The target is an ATP-grasp domain-containing protein from Gammaproteobacteria.

Target sequence: FPADAYGECIVEQGINFSGEVSLVGARSHQGKSVFYPLTHNLHEDGILRMSVALPQPNRKLQQQAEKMLSAIMDKLNYVGVMAMECFIVGDSLLINELAPRVHNSGHWTQNGASISQFELHLRAILDLPLPTPVVNTPSAMVNLIGTPVNTEWLSLPLVHLHWYEKEVREGRKVGHLNLNDPDGAKLSTALAALSPLLPAEYQNALRWAQDKL

Starting minibinder sequence: DDDQEEVVELLRELLWKDIKLMASGGDDEEEAEKAKEIIRKLRKAWKKYNISIAEVADIFEEVYYAYFDDDDDEARSPRSRRLRRIVREEQRE

Predicted structure:
Amino acid sequence: FPADAYGECIVEQGINFSGEVSLVGARSHQGKSVFYPLTHNLHEDGILRMSVALPQPNRKLQQQAEKMLSAIMDKLNYVGVMAMECFIVGDSLLINELAPRVHNSGHWTQNGASISQFELHLRAILDLPLPTPVVNTPSAMVNLIGTPVNTEWLSLPLVHLHWYEKEVREGRKVGHLNLNDPDGAKLSTALAALSPLLPAEYQNALRWAQDKL
Amino acid sequence: DDDQEEVVELLRELLWKDIKLMASGGDDEEEAEKAKEIIRKLRKAWKKYNISIAEVADIFEEVYYAYFDDDDDEARSPRSRRLRRIVREEQRE
Repeated sequence: FPADAYGECIVEQGINFSGEVSLVGARSHQGKSVFYPLTHNLHEDGILRMSVALPQPNRKLQQQAEKMLSAIMDKLNYVGVMAMECFIVGDSLLINELAPRVHNSGHWTQNGASISQFELHLRAILDLPLPTPVVNTPSAMVNLIGTPVNTEWLSLPLVHLHWYEKEVREGRKVGHLNLNDPDGAKLSTALAALSPLLPAEYQNALRWAQDKL
Repeated sequence: DDDQEEVVELLRELLWKDIKLMASGGDDEEEAEKAKEIIRKLRKAWKKYNISIAEVADIFEEVYYAYFDDDDDEARSPRSRRLRRIVREEQRE
């Protein structure tokens, strides 16, 4: 499973999986839990490249993930946002990692949900009402890694740039792009239009994301 | 602007305390009391400066990027290492 102590990822060697998803949820001081739809994630060389979230996820996987994460949060008496990264193995989920915080795979919620994961976390820890966020649109997030800002991204009406104002260096997360539209075909078209505005290393992830829509 | 700096500092302190509480498995009563006090101060600052929850969330986002998207990756945080250990132990025979 996580093989950090053993120097290799046994999960990848011993388990065939068909995809990676994450569930971002939050738990209140009263033990109420709420969740976003499962997010599909693409990692390349251990680095998250893109996320895609659909408003209507696979129902059985979603229910399984919510049960698993709520059980973990209850056991830990956790309050706030937690992310659970999973592999899809057959019809089931295998937990890969837990993040006791807002998570990179949940950045799409800034523009694709009625309440972002950042605000949801604050509502939980401040003991404010904690409703289930409303998600009505397909969303995509593109991590900007070692990539200088290109203002031509903003020529695309579906693009929301989140720039971290960090010095650009190879391998450094320097920002992300969020895209969303109720019409998945328009979102897919926008991802295709984004392709020539990004370095070649983004092409596989952009095609992957279009295939999820 | 001075009010925004106070909120930034309280959110930074709260984020750090949350990390310490998770590292202890939630059993550290002293850290829990510190977190409650920070939350109380944050609520007071929120009302005093008439800041919306959305504005506080924007500030929290910037604080998050400063601590979790720096050159240090999330895999090296004490909290992430502890959680990986917990998952490994639950799945281990």

All structures and binding effects described here are computed, and none has been measured.

## Variant 1: R43K + I53L

The starting design is the first template. Its R43, in helix 2, rests against target L126 and hydrogen bonds to that residue's backbone. I53, in helix 3, touches target E119 and L122.

The pair is predicted to leave binding about the same, so the template stays. K43 reproduces the arginine's contacts, as another long, positive side chain might. L53 keeps target E119 and exchanges L122 for R123.

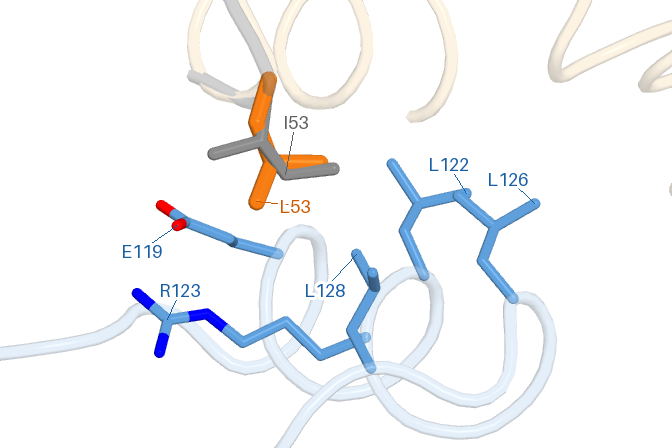
I53L beside target E119, L122 and R123, with the old side chain gray, the new one orange and target residues blue. Each close-up shows one of several predicted models, with close polar atoms joined by dashes; a bond that most other predictions lack is treated as absent in the text.

## Variant 2: E74Q + R88F

Binder E74, in helix 3, forms a salt bridge with target R101. R88, in helix 4, has no lasting contact.

Predicted binding hardly moves. Neutral Q74 lets go of the target, and F88 only grazes target L94 and I95. The salt bridge appears dispensable, perhaps because water competes for exposed charges.

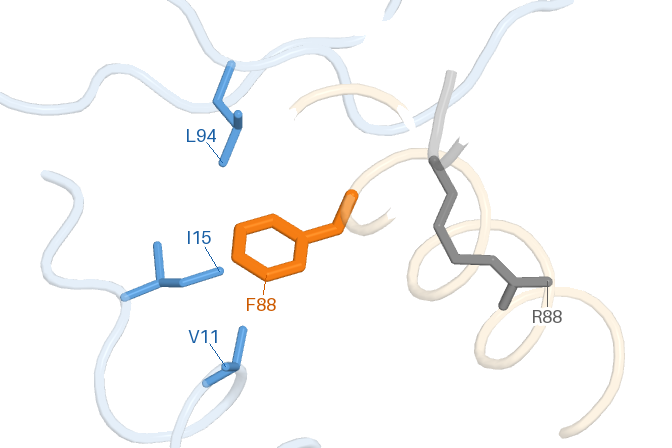
R88F near target V11, I15 and L94, with the old binder overlaid on the new pose.

## Variant 3: I53L + F60I

Binder I53 lies against target E119 and L122. Further along helix 3, F60 nestles among target F118, H121 and L122.

This variant is predicted to weaken binding. It cannot be placed reliably on the target, so its contacts are unknown. Since variant 1 tolerates I53L, suspicion falls on F60I, whose smaller, branched side chain may not fill the ring's space.

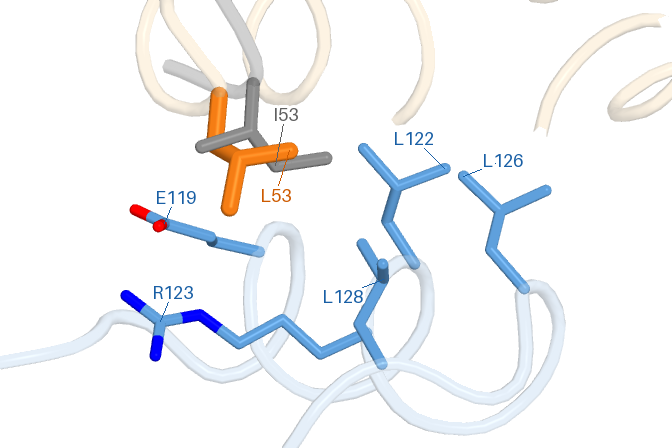
I53L with target E119, L122, R123, L126 and L128.

## Variant 4: L42Y + Y64S

Binder L42, in helix 2, just reaches target L126, while Y64, in helix 3, lies against target V102, H107 and F118.

No clear change in binding is predicted. The binder repositions, and S64 only brushes target V102 and F118. Meanwhile Y42 settles against target L126 and binder F60 picks up V102, which may compensate for the missing ring.

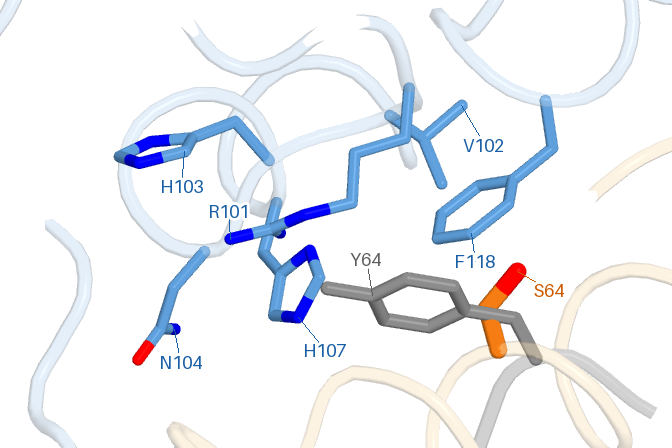
Y64S among target V102, H107 and F118.

## Variant 5: W46L + A57M + D69Y

Binder W46, in helix 2, touches target L128. In helix 3, A57 meets target F118 and E119, and D69 meets K166.

Together the edits are predicted to have little effect on binding. In a shifted pose, Y69 hydrogen bonds to target H107 and contacts N104, Y164 and K173, while M57 keeps the alanine's partners. L46 makes only glancing contact with target L126, and binder I39 and I53 lose contacts, so gains and losses may cancel.

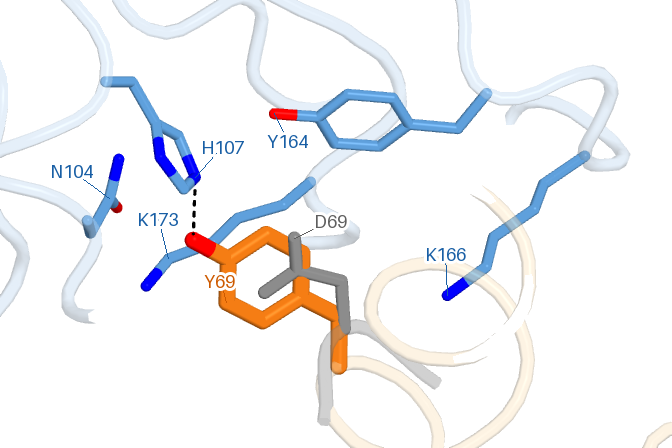
D69Y with target N104, H107, Y164, K166 and K173.

## Variant 6: R43V + Y65N + L83I

Binder R43 holds the backbone of target L126. Y65, in helix 3, touches target H107 and Y164, hydrogen bonds to Q110 and makes a backbone hydrogen bond with K166. L83, in helix 4, lies on target L98 and P100.

Binding is expected to stay level. V43 gives up its hydrogen bond, which therefore seems optional, and I83 keeps the leucine's partners. N65 retains target Y164 and K166 and hydrogen bonds to H107, possibly making up for losing Q110.

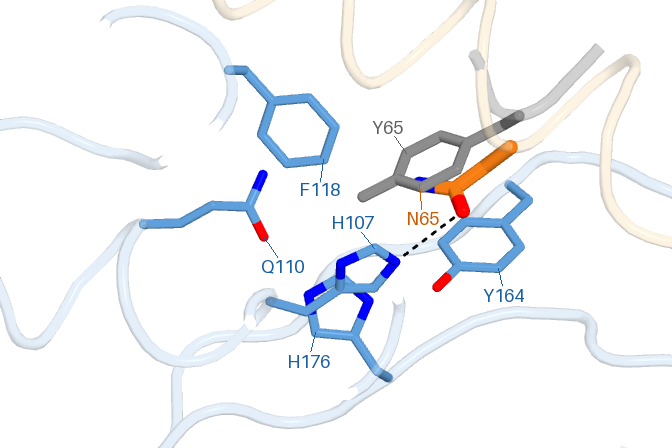
Y65N near target H107, Q110 and Y164.

## Variant 7: I53K + V87I + Q91H

Binder I53 contacts target E119 and L122. In helix 4, V87 sits against target I95 and L98, and Q91 skims L94 and I95.

Weaker binding is predicted, and the model finds no dependable pose. A charged lysine could be unwelcome beside target L122 and R123, despite the nearby E119, but the helix 4 edits could also be responsible.

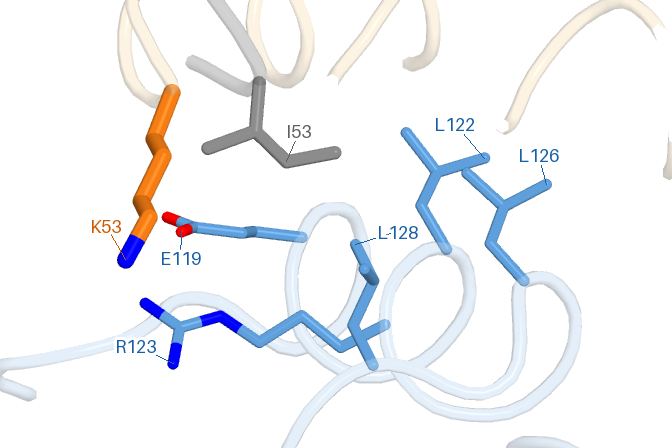
I53K beside target E119, L122 and R123.

## Variant 8: E61N + Y65L

Binder E61, in helix 3, hydrogen bonds to target Q110 and leans on F118. One turn away, Y65 also bonds to Q110 and engages target H107, Y164 and K166.

These edits are predicted to weaken binding. N61 keeps the glutamate's partners, but L65 retains only its packing against target H107 and Y164. The binder moves, and its I39 and I53 lose contacts. Unlike the asparagine tolerated earlier, leucine has no side-chain hydrogen bond to offer, though the shorter residue at 61 may matter too.

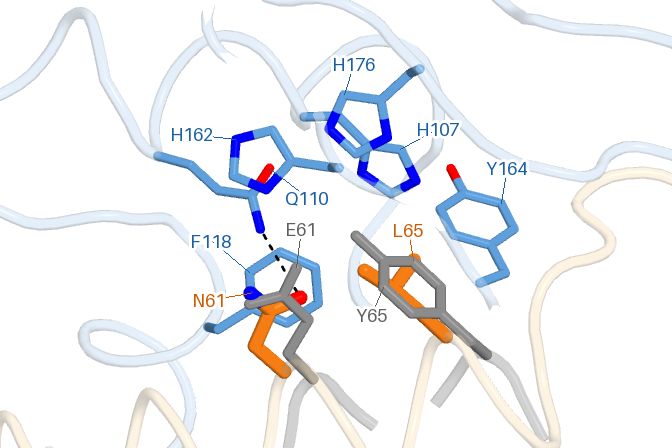
Y65L + E61N around target H107, Q110, F118 and Y164.

## Variant 9: M22A + L42I + F68L

Binder M22, in helix 1, touches target Y78 and P100. L42 grazes target L126, and F68, in helix 3, rests on target R101.

The prediction is for essentially unchanged binding. The binder adjusts its position, with A22 and L68 out of steady contact and I42 still marginal. The methionine and phenylalanine probably contribute little in this template.

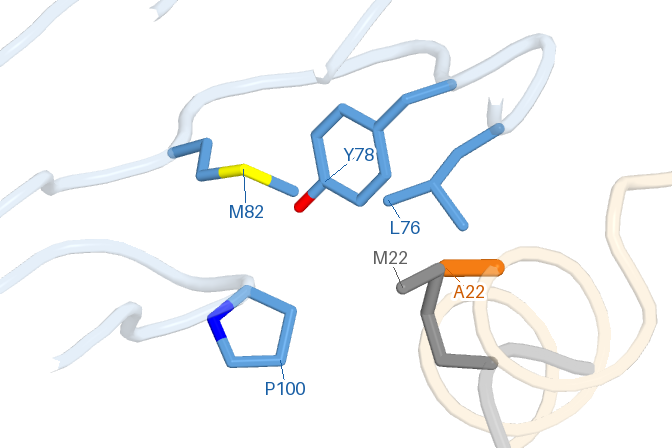
M22A near target L76, Y78, M82 and P100.

## Variant 10: R43W + Y64W + E90Y

Binder R43 bonds to the backbone of target L126, and Y64 contacts target V102, H107 and F118. E90, in helix 4, forms a salt bridge with target K75.

Modelled binding is again about level. In an altered pose, W43 meets target L128, W64 meets R101 and V102, and Y90 lies across M68, A71, I72 and I95. The added nonpolar contact may simply offset the polar interactions lost, including binder R84's salt bridge with target E97.

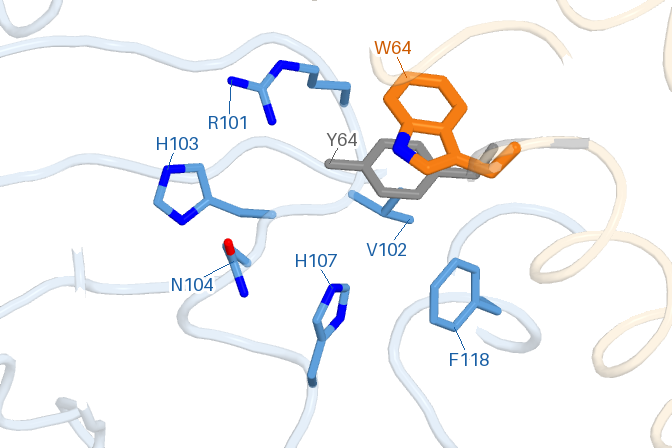
Y64W with target R101, V102, H107 and F118.

## Variant 11: E74W + A75Q + R79N

Binder E74 pairs with target R101, its neighbor A75 makes no steady contact, and R79, in the following loop, touches target P100.

The combination is predicted to strengthen binding and becomes the template. W74 lies against target E97 and P100, Q75 hydrogen bonds to E97, and N79 largely withdraws from P100. Aromatic rings pack well against proline, so the tryptophan and the new hydrogen bond are both plausible contributors.

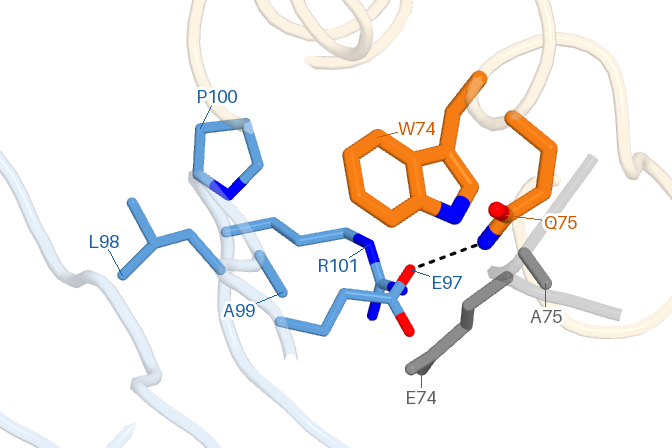
E74W + A75Q near target E97, P100 and R101, with the old binder overlaid on the new pose.

## Variant 12: A57E + Y64F

Binder A57 touches target F118 and E119. In this template, Y64 hydrogen bonds to target R101 as well as contacting V102, H107 and F118.

Predicted binding is similar to the template's, and neither edit is kept. F64 preserves the ring contacts without the hydrogen bond. E57 gains a hydrogen bond to target S116 but approaches the like charge of E119, which may cancel the benefit.

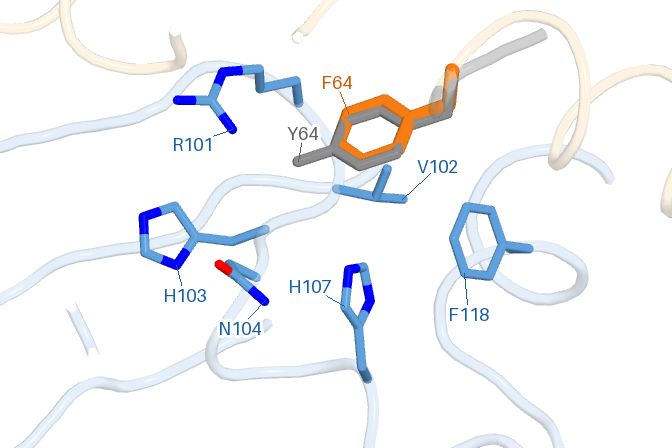
Y64F among target R101, V102, H107 and F118.

## Variant 13: E33A + I39Q

Both positions lie in binder helix 2. E33 has no regular target partner, and I39 now touches target I125.

This pair is predicted to strengthen binding and is carried forward. A33 stays clear of the target and Q39 still meets I125, so these contacts do not explain the gain. Alanine might stabilize the helix, or glutamine might better suit a partly exposed position.

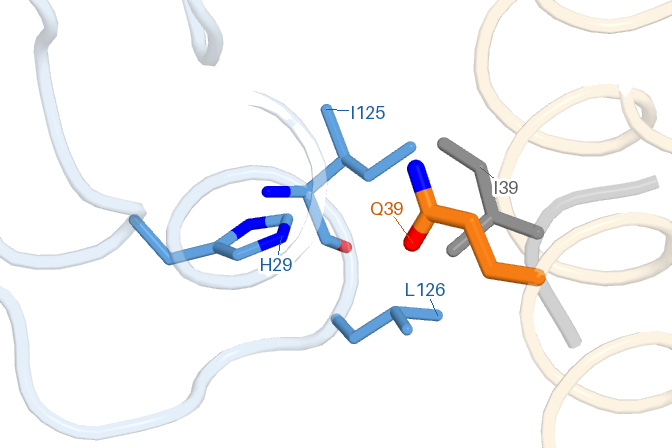
I39Q beside target H29, I125 and L126.

## Variant 14: Q39L + E61D + F68I

Binder Q39 contacts target I125, E61 engages target Q110 and F118, and F68 rests on target R101.

The variant is predicted to weaken binding sharply. All the new residues keep their predecessors' partners, and although binder F60 loses target V102, other contacts appear. The cause is therefore unclear. Aspartate has less reach than glutamate and favors helices less, but its effect is not isolated.

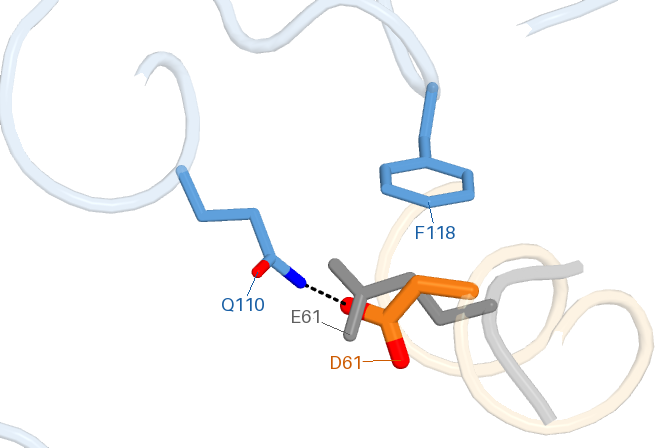
E61D with target Q110 and F118.

## Variant 15: E61S + F68Y

The template is unchanged, with binder E61 at target Q110 and F118 and binder F68 against target R101.

Binding is predicted to weaken. S61 and Y68 keep the same partners, and binder F60 again loses target V102. Asparagine, aspartate and serine at 61 all accompany a predicted loss despite bonding to target Q110. This suggests that glutamate's length or helix preference matters, although each comes with other edits.

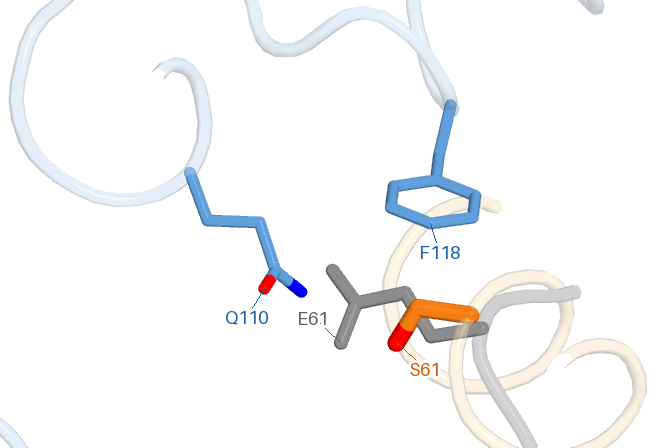
E61S with target Q110 and F118.

## Variant 16: W46M + F68L

Binder W46 lies against target L128, and F68 against target R101.

The edits are predicted to strengthen binding, giving a new template. The binder reseats itself, with M46 on target L126 and L68 against target Y164 and K173. Binder D71 forms a salt bridge with target R101. F68L makes no steady contact in variant 9, so any benefit here probably depends on the new pose and the accompanying edits.

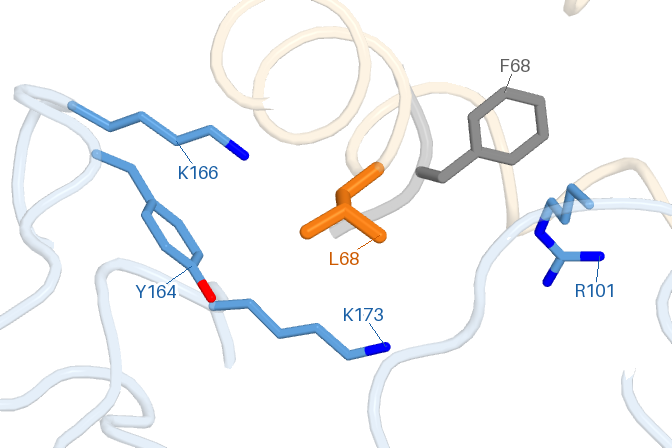
F68L among target R101, Y164, K166 and K173.

## Variant 17: R43K + D71I

Binder R43 hydrogen bonds to the backbone of target L126, and D71, in helix 3, holds its salt bridge with target R101.

Stronger binding is predicted, and this variant becomes the template. K43 keeps the hydrogen bond and adds packing against target L126. I71 lies along target R101, whose long side chain offers nonpolar surface as well as charge. Binder D72 gains a salt bridge with target K173, and F60 regains target L122. Variant 1's neutral result with R43K points tentatively to D71I, but the templates differ.

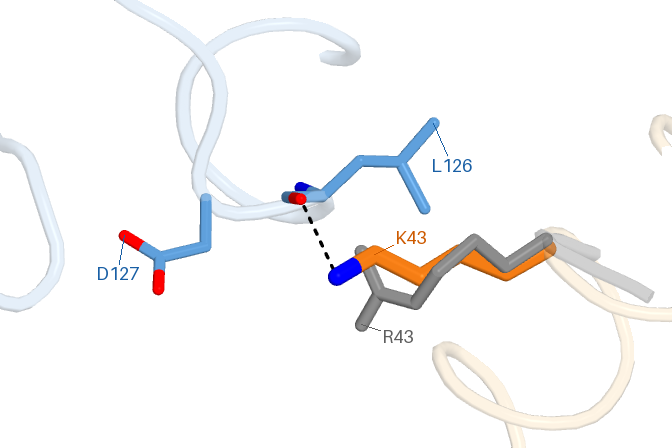
R43K beside target L126 and D127.

## Variant 18: M46F + I53L

Binder M46 touches target L126, and I53 contacts target E119, L122 and R123.

This pair is predicted to weaken binding greatly and is not kept. F46 still meets target L126, but L53 loses R123, and binder D18 and M22 both lose target H121. A rigid ring may fit this pose less well than flexible methionine. Leucine at 53, tolerated in variant 1, could also suit this template less well.

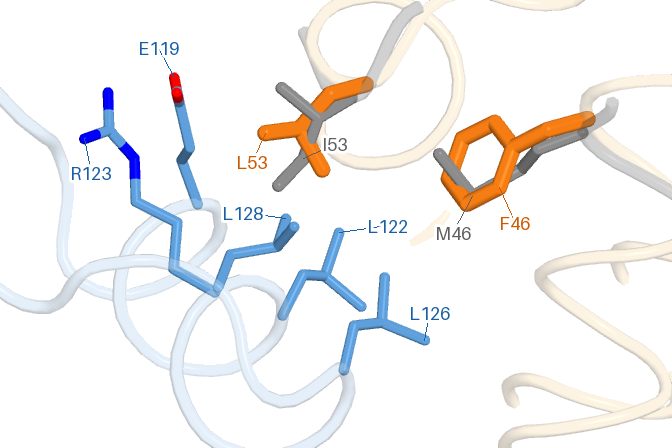
I53L + M46F near target E119, L122, R123 and L126.

## The final design

Variant 17 is the best overall, carrying E33A + I39Q + R43K + W46M + F68L + D71I + E74W + A75Q + R79N. It is predicted to bind far more strongly than the starting design, with a confidently modelled interface.

Final sequence: DDDQEEVVELLRELLWKDIKLMASGGDDEEEAAKAKEIQRKLKKAMKKYNISIAEVADIFEEVYYAYLDDIDDWQRSPNSRRLRRIVREEQRE

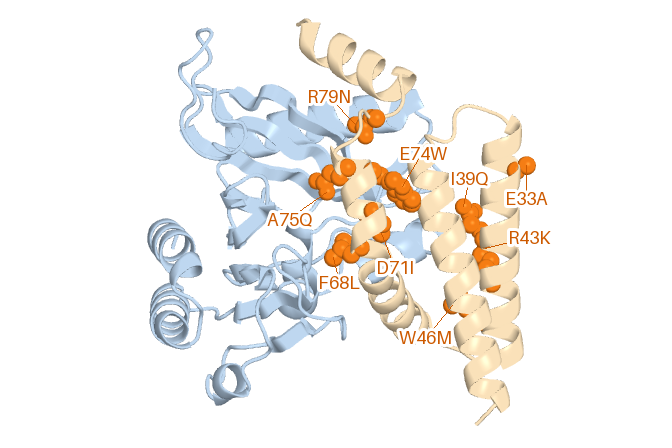
The final complex, with the target pale blue, the binder pale orange and side chains that differ from the start as orange spheres.

## What this target wants

The predictions favor a nonpolar center against the target helix running from F118 to L126. Binder I53, V56 and aromatic F60 gather around target L122, while L42, K43 and flexible M46 cover target L126. At the edge, binder Q39 hydrogen bonds to target H29, and D18 to target H121.

Further along helix 3, they favor glutamate at 61 and a hydrogen-bonding side chain at 65, both facing target Q110 in the final design. Binder Y64 contacts target V102, H107 and F118 but tolerates substitution. Nonpolar L68 and I71 lie against target Y164, K173 and R101, while acidic D69 and D72 complement target K166, R172 and K173.

Helix 4 extends the interface, with binder L83, I86 and V87 on the nonpolar patch of target I72, L76, I95 and L98, and binder E90 paired with target K75. Binder W74 and Q75 arrive with a predicted gain but are not among the final contacts.

The predictions discourage shortening binder E61, shrinking F60, putting lysine at 53 or leucine at 65, and combining M46F + I53L. Each warning comes from edits made together, so the blame assigned to any single position remains an inference.